# Replacements in a minibinder against a DinB superfamily protein

The starting design was a 69-residue minibinder that laid its first and third helices against a DinB superfamily protein from Bacteroidota.

Target sequence: MTTEFTQLFSRDLDRLQAEIQAFRKESNLWMTKGDIKNSAGNLCLHLMGNLRTYIGRNMGSYAYVRDRDAEFALKDIPAEIVLNQIKETKALVVATLTQMAPEDLEAPHKEEVFGYAMSNRYFLLHLLAHLSYHLGQINYLRRVLEE

Starting design: SLEAENHAFMEDVVELLQNEEAQEIFEEYKEDLRKLKESGKYTPEGLKEAKHKLFEKLMNAMDPIMDPI

Predicted complex (target, then binder):
Amino acid sequence: MTTEFTQLFSRDLDRLQAEIQAFRKESNLWMTKGDIKNSAGNLCLHLMGNLRTYIGRNMGSYAYVRDRDAEFALKDIPAEIVLNQIKETKALVVATLTQMAPEDLEAPHKEEVFGYAMSNRYFLLHLLAHLSYHLGQINYLRRVLEE
Amino acid sequence: SLEAENHAFMEDVVELLQNEEAQEIFEEYKEDLRKLKESGKYTPEGLKEAKHKLFEKLMNAMDPIMDPI
Repeated sequence: MTTEFTQLFSRDLDRLQAEIQAFRKESNLWMTKGDIKNSAGNLCLHLMGNLRTYIGRNMGSYAYVRDRDAEFALKDIPAEIVLNQIKETKALVVATLTQMAPEDLEAPHKEEVFGYAMSNRYFLLHLLAHLSYHLGQINYLRRVLEE
Repeated sequence: SLEAENHAFMEDVVELLQNEEAQEIFEEYKEDLRKLKESGKYTPEGLKEAKHKLFEKLMNAMDPIMDPI
């Protein structure tokens, strides 16, 4: 089970890196279009904070103090820095999942974020859906801004 | 196409979530998109923009389901 999660998170984080690299105009990372509320850059920072928190910190031993407000407020961070954060987060996620024993996967997640208890396995499914969802939003923003 | 890519990733998200509200939101979007395309009241540019607005509405409806994390 952890092998499959490791493969899926690795795949989607590689897709995220490719989407950020595919922006032809770096300033578009920090723009919105139409009724979309958050830029691709902010959604990417949000994904990094999310995965560092819920996988690295809560399922591993990563020391991290999340600042969710900053994920959405920061602007105009150089693309090279954003891409390096994706690389570091991928390494953290892979290392954390690789070290999980089967019993850790079935243990309750340390935080009750959704108002009820969840196993780490079920929480990982939500995190994967969340990553895929925001990856789709980033892809949409790139296509409409650079059309 | 943009529409096909939008549908493919959203289908994956809805399947992973196993959330009835998310499924209903996506089904409503697909029905609204069908009606939009059948209306016949748009230029090609107008249709493109109207499709964008509809997909943005879908994402804004989905955001609260994702919001806790």

The binder's helix 1 ran along a target helix from Leu128 to Arg143. Helix 3 covered the target's Tyr133 and Tyr140 and reached its Gly34–Ile36 loop, while the tail ended near the target's Tyr54, Val113 and Phe114. All structures and effects on binding here came from computational prediction, and none was measured.

## L16V+M66E

L16V+M66E was predicted to make binding suffer badly. Binder Leu16 had rested on the target's Leu128 and Ala129, and Met66 on its His130 and Tyr133. The variant had no reliable pose, so burying a charge at 66 was only a plausible culprit. The starting design remained the running best.

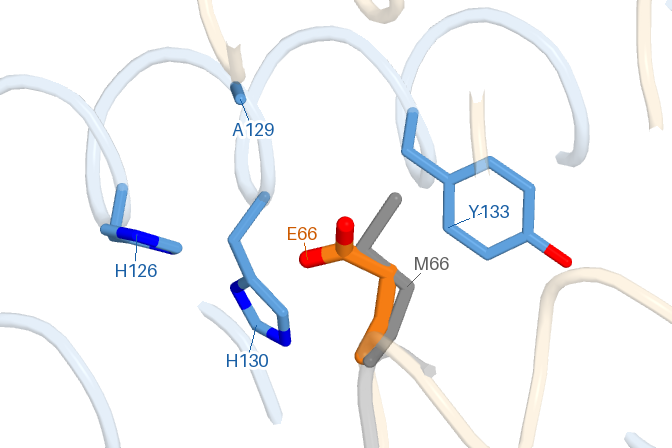
M66E near the target's His130 and Tyr133, with the old side chain gray, the new one orange and target residues blue. Dashes in these pictures mark polar contacts in a single prediction; only those that persist from model to model count as bonds in the text.

## H52N+D63Y

The modelled interface of H52N+D63Y was likely better than that of the running best. Binder Asn52 kept the backbone hydrogen bond to the target's Tyr140 and packed on that ring instead of Val144. Tyr63 gave up the aspartate's hydrogen bonds to the target's Tyr133 and Gln137, only grazing Tyr133. These contacts did not clearly explain the gain, but both replacements were carried forward.

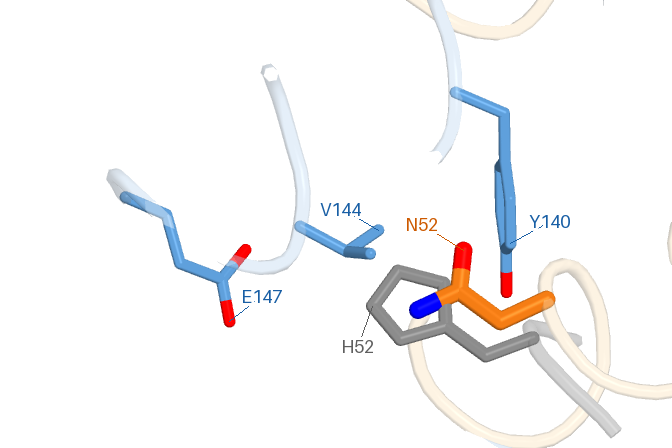
H52N with the target's Tyr140, Val144 and Glu147.

## M66I+I69W

The M66I+I69W variant was expected to bind less avidly than the running best. Binder Ile66 kept the methionine's partners, and Trp69 reached further, to the target's Phe123, His126 and Leu127. However, backbone hydrogen bonds from 69 to the target's Asn50 and Arg66 gave way to one with Arg68, which lost its salt bridge to binder Asp67. The bulky ring may have displaced the tail.

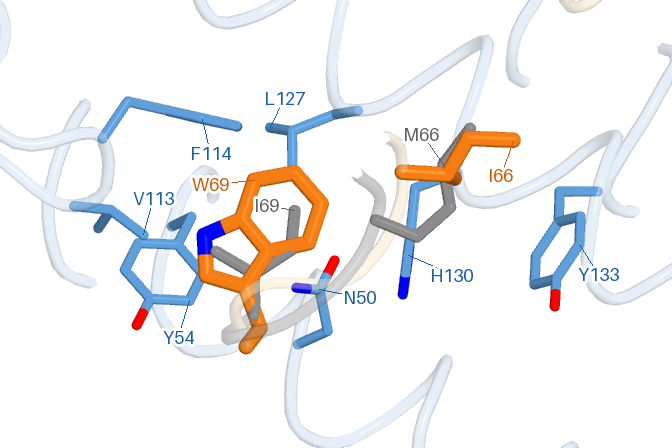
M66I and I69W among the target's Tyr54, Phe114, Leu127, His130 and Tyr133.

## E5K+P68Q

With E5K+P68Q in the sequence, predicted affinity was lower. Binder Glu5 had hydrogen-bonded to the target's Asn139 and formed a salt bridge with Arg143, whereas Lys5 set a like charge beside that arginine. Gln68 still touched the target's Phe114 but lost the proline's contacts with Val113 and Arg68. Either change could have contributed.

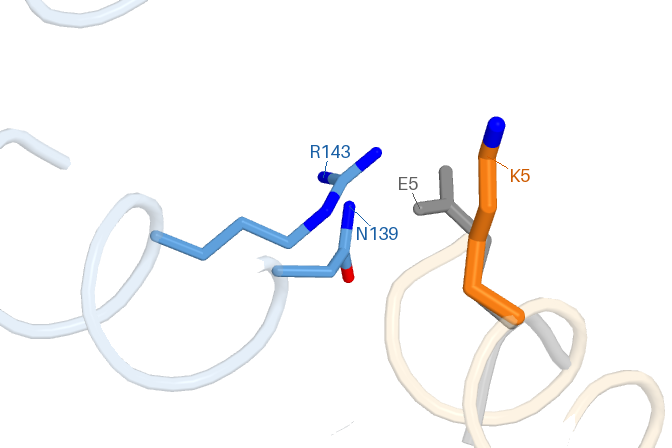
E5K beside the target's Asn139 and Arg143.

## L16T+L17S

With L16T+L17S, computed binding came out weaker than for the running best. Binder Thr16 still met the target's Leu128 and Ala129, and added Leu125. Ser17 lost the leucine's packing on the target's His126 and its backbone hydrogen bond to Tyr122. Small polar side chains probably covered this largely nonpolar patch poorly.

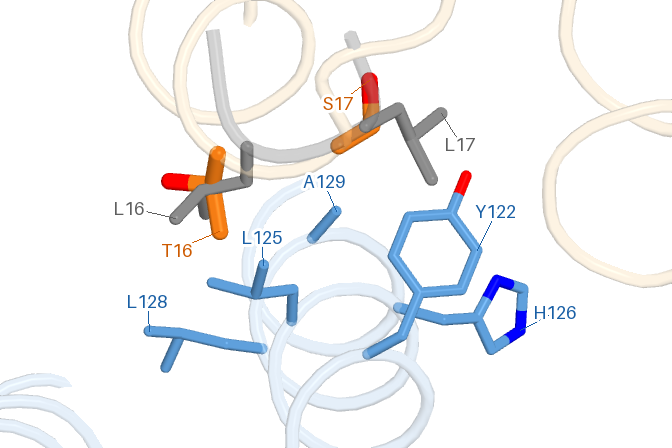
L16T and L17S against the target's Tyr122, Leu125, His126, Leu128 and Ala129.

## E56M+M59W

The model suggested that E56M+M59W left affinity about where it was. Binder Met56 still packed on the target's Asp35, Ile36 and Tyr140, but without the glutamate's hydrogen bonds to the Asp35 backbone and Tyr140. Trp59 added contact with the target's Gly136 and Tyr140, perhaps offsetting that loss. Neither replacement was kept.

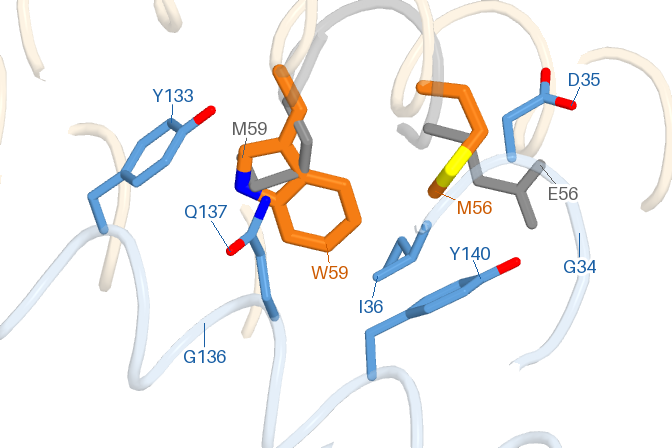
E56M and M59W with the target's Asp35, Ile36, Tyr133 and Tyr140.

## N60F+M66E

Predicted binding fell sharply with N60F+M66E, and no dependable pose emerged. Phenylalanine could not supply the side-chain hydrogen bond that binder Asn60 offered the target's Asp35 backbone. Both variants carrying M66E had lost their pose, suggesting that a carboxylate fitted badly against the target's His130 and Tyr133, though it was never tested alone.

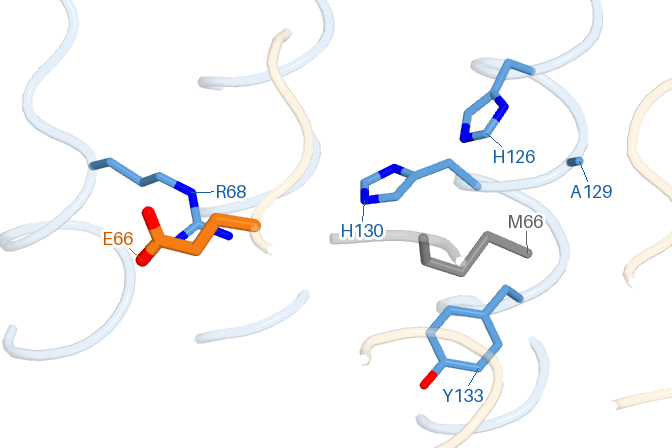
M66E near the target's His130 and Tyr133, with the variant laid onto the earlier design's pose.

## L16S+E56N

L16S+E56N gave a modelled interface that was likely far worse than that of the running best. Binder Ser16 kept the target's Ala129 but lost Leu128. Asn56 touched only the target's Tyr140, leaving the Gly34–Ile36 loop, and binder Met59 and Asn60 let go of that loop too. Both new side chains were probably too short.

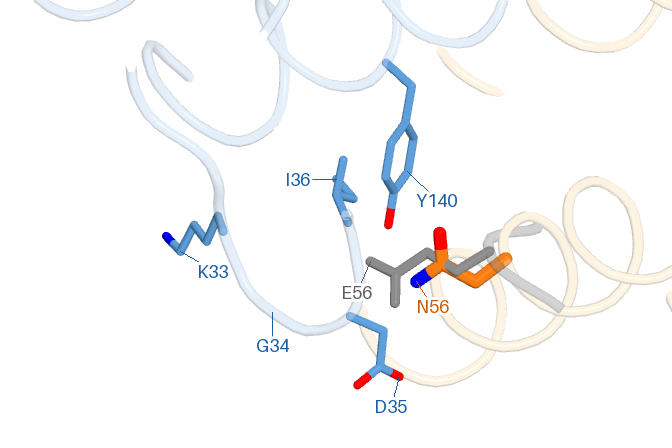
E56N with the target's Gly34, Asp35, Ile36 and Tyr140.

## L16N+E56D

L16N+E56D was predicted to bind much less avidly than the running best. Binder Asp56 preserved the hydrogen bonds to the target's Asp35 backbone and Tyr140, but stopped packing on Gly34 and Ile36. Asn16 put an amide against the target's nonpolar Leu128 and Ala129. Keeping the charge and hydrogen bonds at 56 was apparently not enough for this pair.

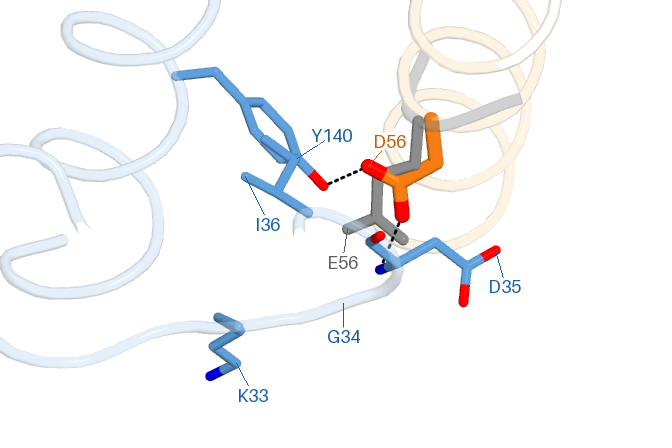
E56D with the target's Gly34, Asp35, Ile36 and Tyr140.

## L16I+K53L

Once L16I+K53L was in place, expected affinity dropped. Binder Ile16 retained the leucine's partners and added the target's Leu125, while Leu53 lost the lysine's salt bridge to the target's Asp35 and found no lasting contact. The missing charge pair was a likely cause, although isoleucine's different branching may also have mattered.

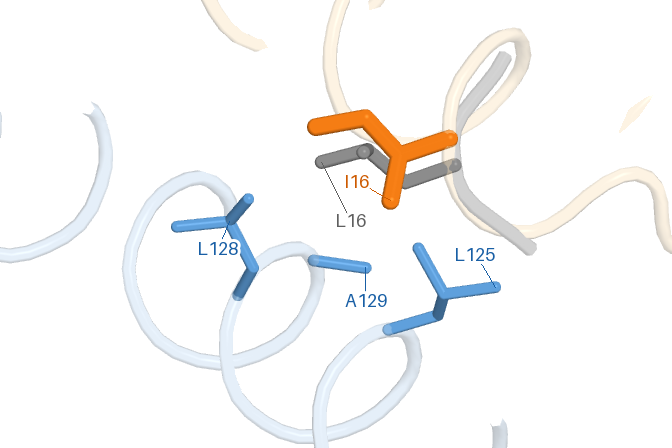
L16I against the target's Leu125, Leu128 and Ala129.

## D12E+L58F

With D12E+L58F, predicted binding came out stronger than for the running best. Binder Asp12 had formed a salt bridge with the target's Arg11. The longer Glu12 reached both Arg11 and Arg15 and packed on Ser132, despite lying near the target's own Asp12. Binder position 58 made no persistent target contact as either residue. The glutamate's reach was the more visible explanation, but an indirect effect of Phe58 remained possible. Both were carried forward.

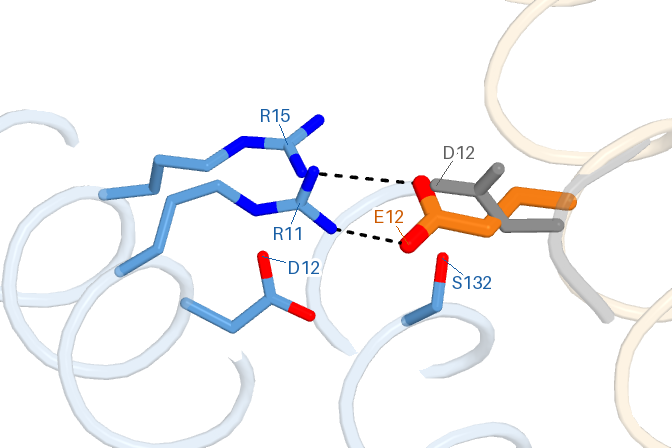
D12E with the target's Arg11, Asp12, Arg15 and Ser132.

## L2V+F9P

The model put affinity far lower with L2V+F9P. Binder Val2 touched the target's Glu19 instead of Arg143, and Pro9 lost all of the phenylalanine's packing on the target's Leu135, Gly136 and Asn139. Proline also lacks the backbone NH that a helix needs, so it may have distorted helix 1.

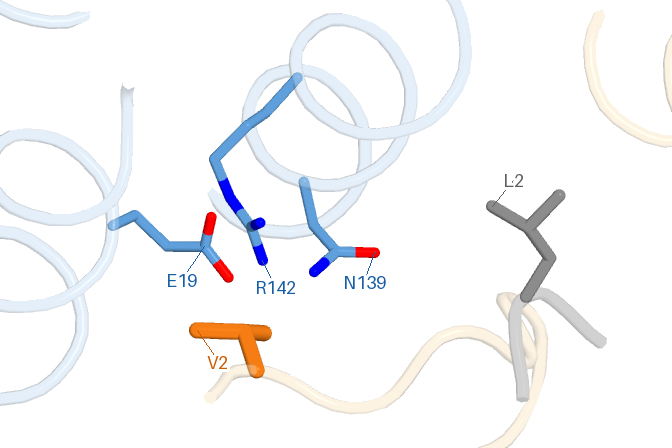
L2V near the target's Glu19, Asn139 and Arg142, with the old binder laid onto the new pose.

## L17Y+E56K

L17Y+E56K was predicted to hurt binding severely. Binder Tyr17 gained a hydrogen bond to the target's His126, and Lys56 a salt bridge with its Asp35. Yet position 56 lost its hydrogen bonds and its packing on the target's Gly34 and Ile36, while binder Leu2 and Glu5 came away from the target's Arg143. The attractive new pairings seemed to come at the expense of the wider fit.

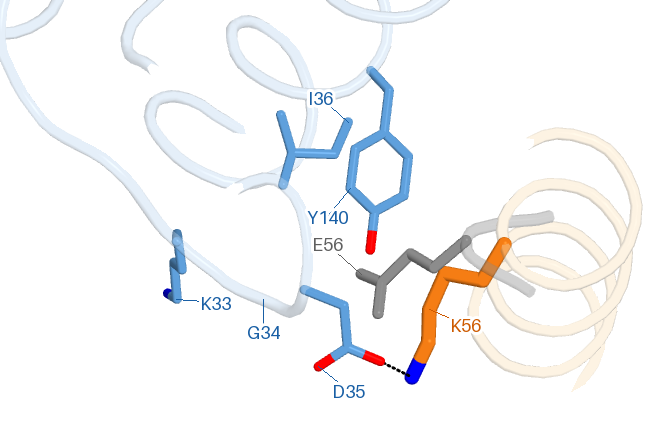
E56K with the target's Gly34, Asp35, Ile36 and Tyr140.

## E12G+E56L

The computed interface of E12G+E56L was likely much poorer than that of the running best. Binder Gly12 lost the salt bridges to the target's Arg11 and Arg15, and glycine also tends to destabilize helices. Leu56 packed on the target's Ile36 and Tyr140 without hydrogen bonds, and binder Lys53 and Asn60 lost their hold on the target's Asp35.

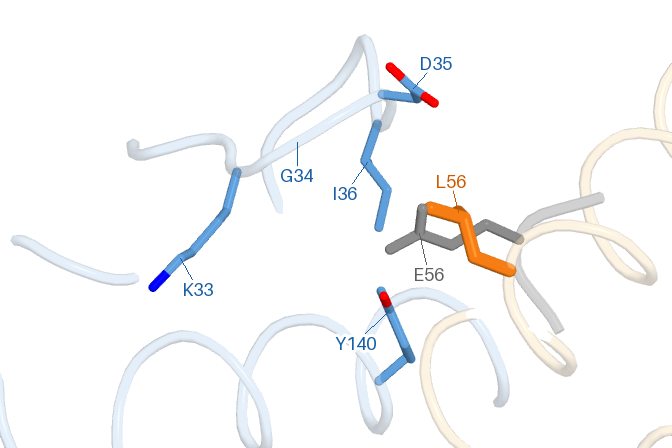
E56L with the target's Gly34, Asp35, Ile36 and Tyr140.

## S1A+E12S

The S1A+E12S variant was expected to bind far less avidly than the running best. Binder Ser1 had only brushed the target's Arg143, so Ala1 gave up little. Ser12 lost the salt bridges to the target's Arg11 and Arg15 and scarcely reached Ser132, making position 12 the likelier source of the drop.

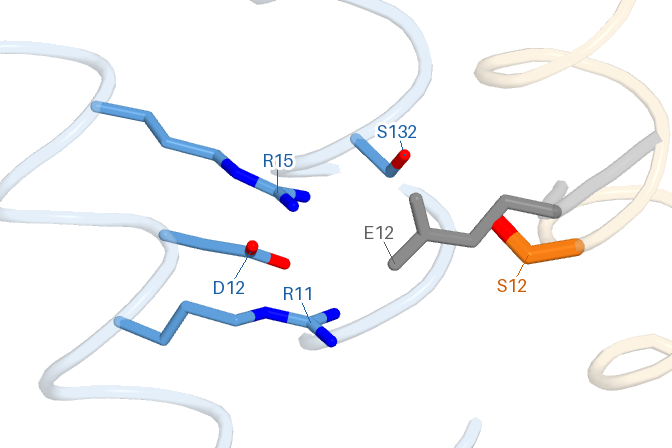
E12S with the target's Arg11, Arg15 and Ser132.

## V13N+L16Y

With V13N+L16Y in the sequence, predicted affinity was much lower, and the pose was too uncertain to read. Binder Val13 had sat on the target's Ser132 and Tyr133, and Leu16 on its Leu128 and Ala129. A polar amide and a bulky ring may have suited this close helix packing poorly.

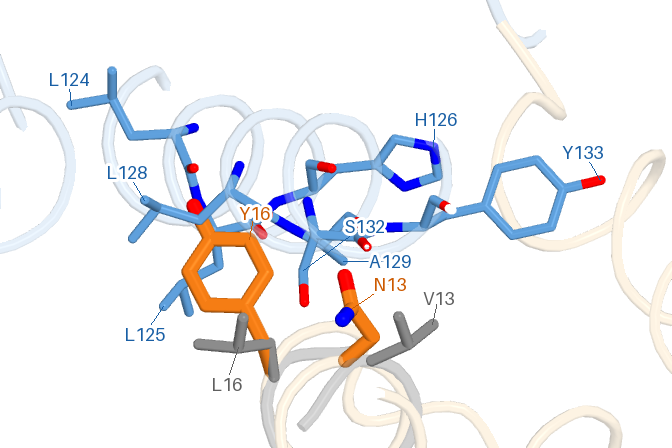
V13N and L16Y near the target's Leu128, Ala129, Ser132 and Tyr133, with the variant laid onto the earlier design's pose.

## E56A+M62P

With E56A+M62P, modelled binding came out far weaker than for the running best, with no trustworthy pose. Alanine removed most of the binder side chain that had linked the target's Gly34–Ile36 loop to Tyr140. Proline replaced a methionine that packed on the target's Tyr133, and could have kinked helix 3.

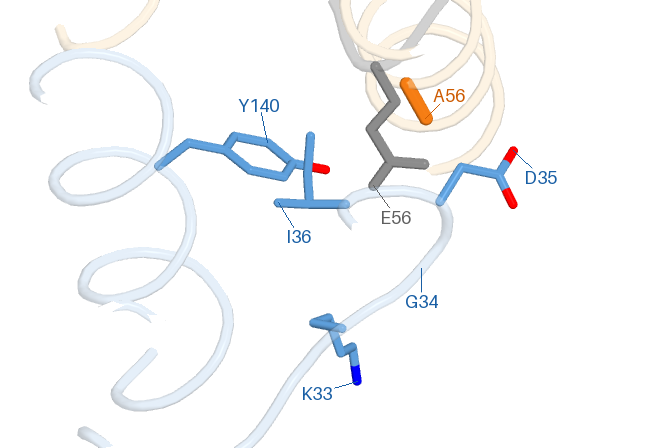
E56A near the target's Asp35, Ile36 and Tyr140, with the variant laid onto the earlier design's pose.

## What this target wants from a binder

The best design overall carried D12E+H52N+L58F+D63Y. It was predicted to bind far better than the start, with a confidently modelled interface.

Final design: SLEAENHAFMEEVVELLQNEEAQEIFEEYKEDLRKLKESGKYTPEGLKEAKNKLFEKFMNAMYPIMDPI

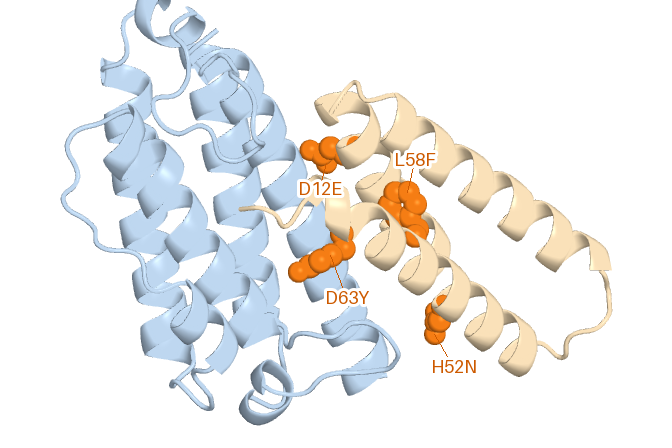
The whole final complex, with the target pale blue, the binder pale orange and side chains that differ from the start as orange spheres.

Replacements always came in pairs, so these preferences for single positions were inferred. On the binder's helix 1, the predictions favored acidic side chains facing the target's arginines: Glu5 at Arg143, and the long Glu12 at Arg11 and Arg15. They also favored nonpolar Phe9, Val13, Leu16 and Leu17 along the target helix. Every variant that changed Leu16 fared worse.

On helix 3, they favored Lys53 and Asn60 holding the target's Asp35, and a long side chain at 56 spanning its Ile36 and Tyr140. Glutamate served there, and only methionine, paired with Trp59, matched it. Binder Met59, Met62 and Met66 supplied nonpolar cover around the target's Tyr133, while Pro68 and Ile69 seated the tail on its Val113 and Phe114.

The predictions argued against proline within either helix, glutamate at binder position 66, lysine at 5, and small or polar residues in place of the helix 1 leucines. Extra contacts, such as those of Trp69 or Tyr17, did not improve predicted binding in variants that also lost established ones.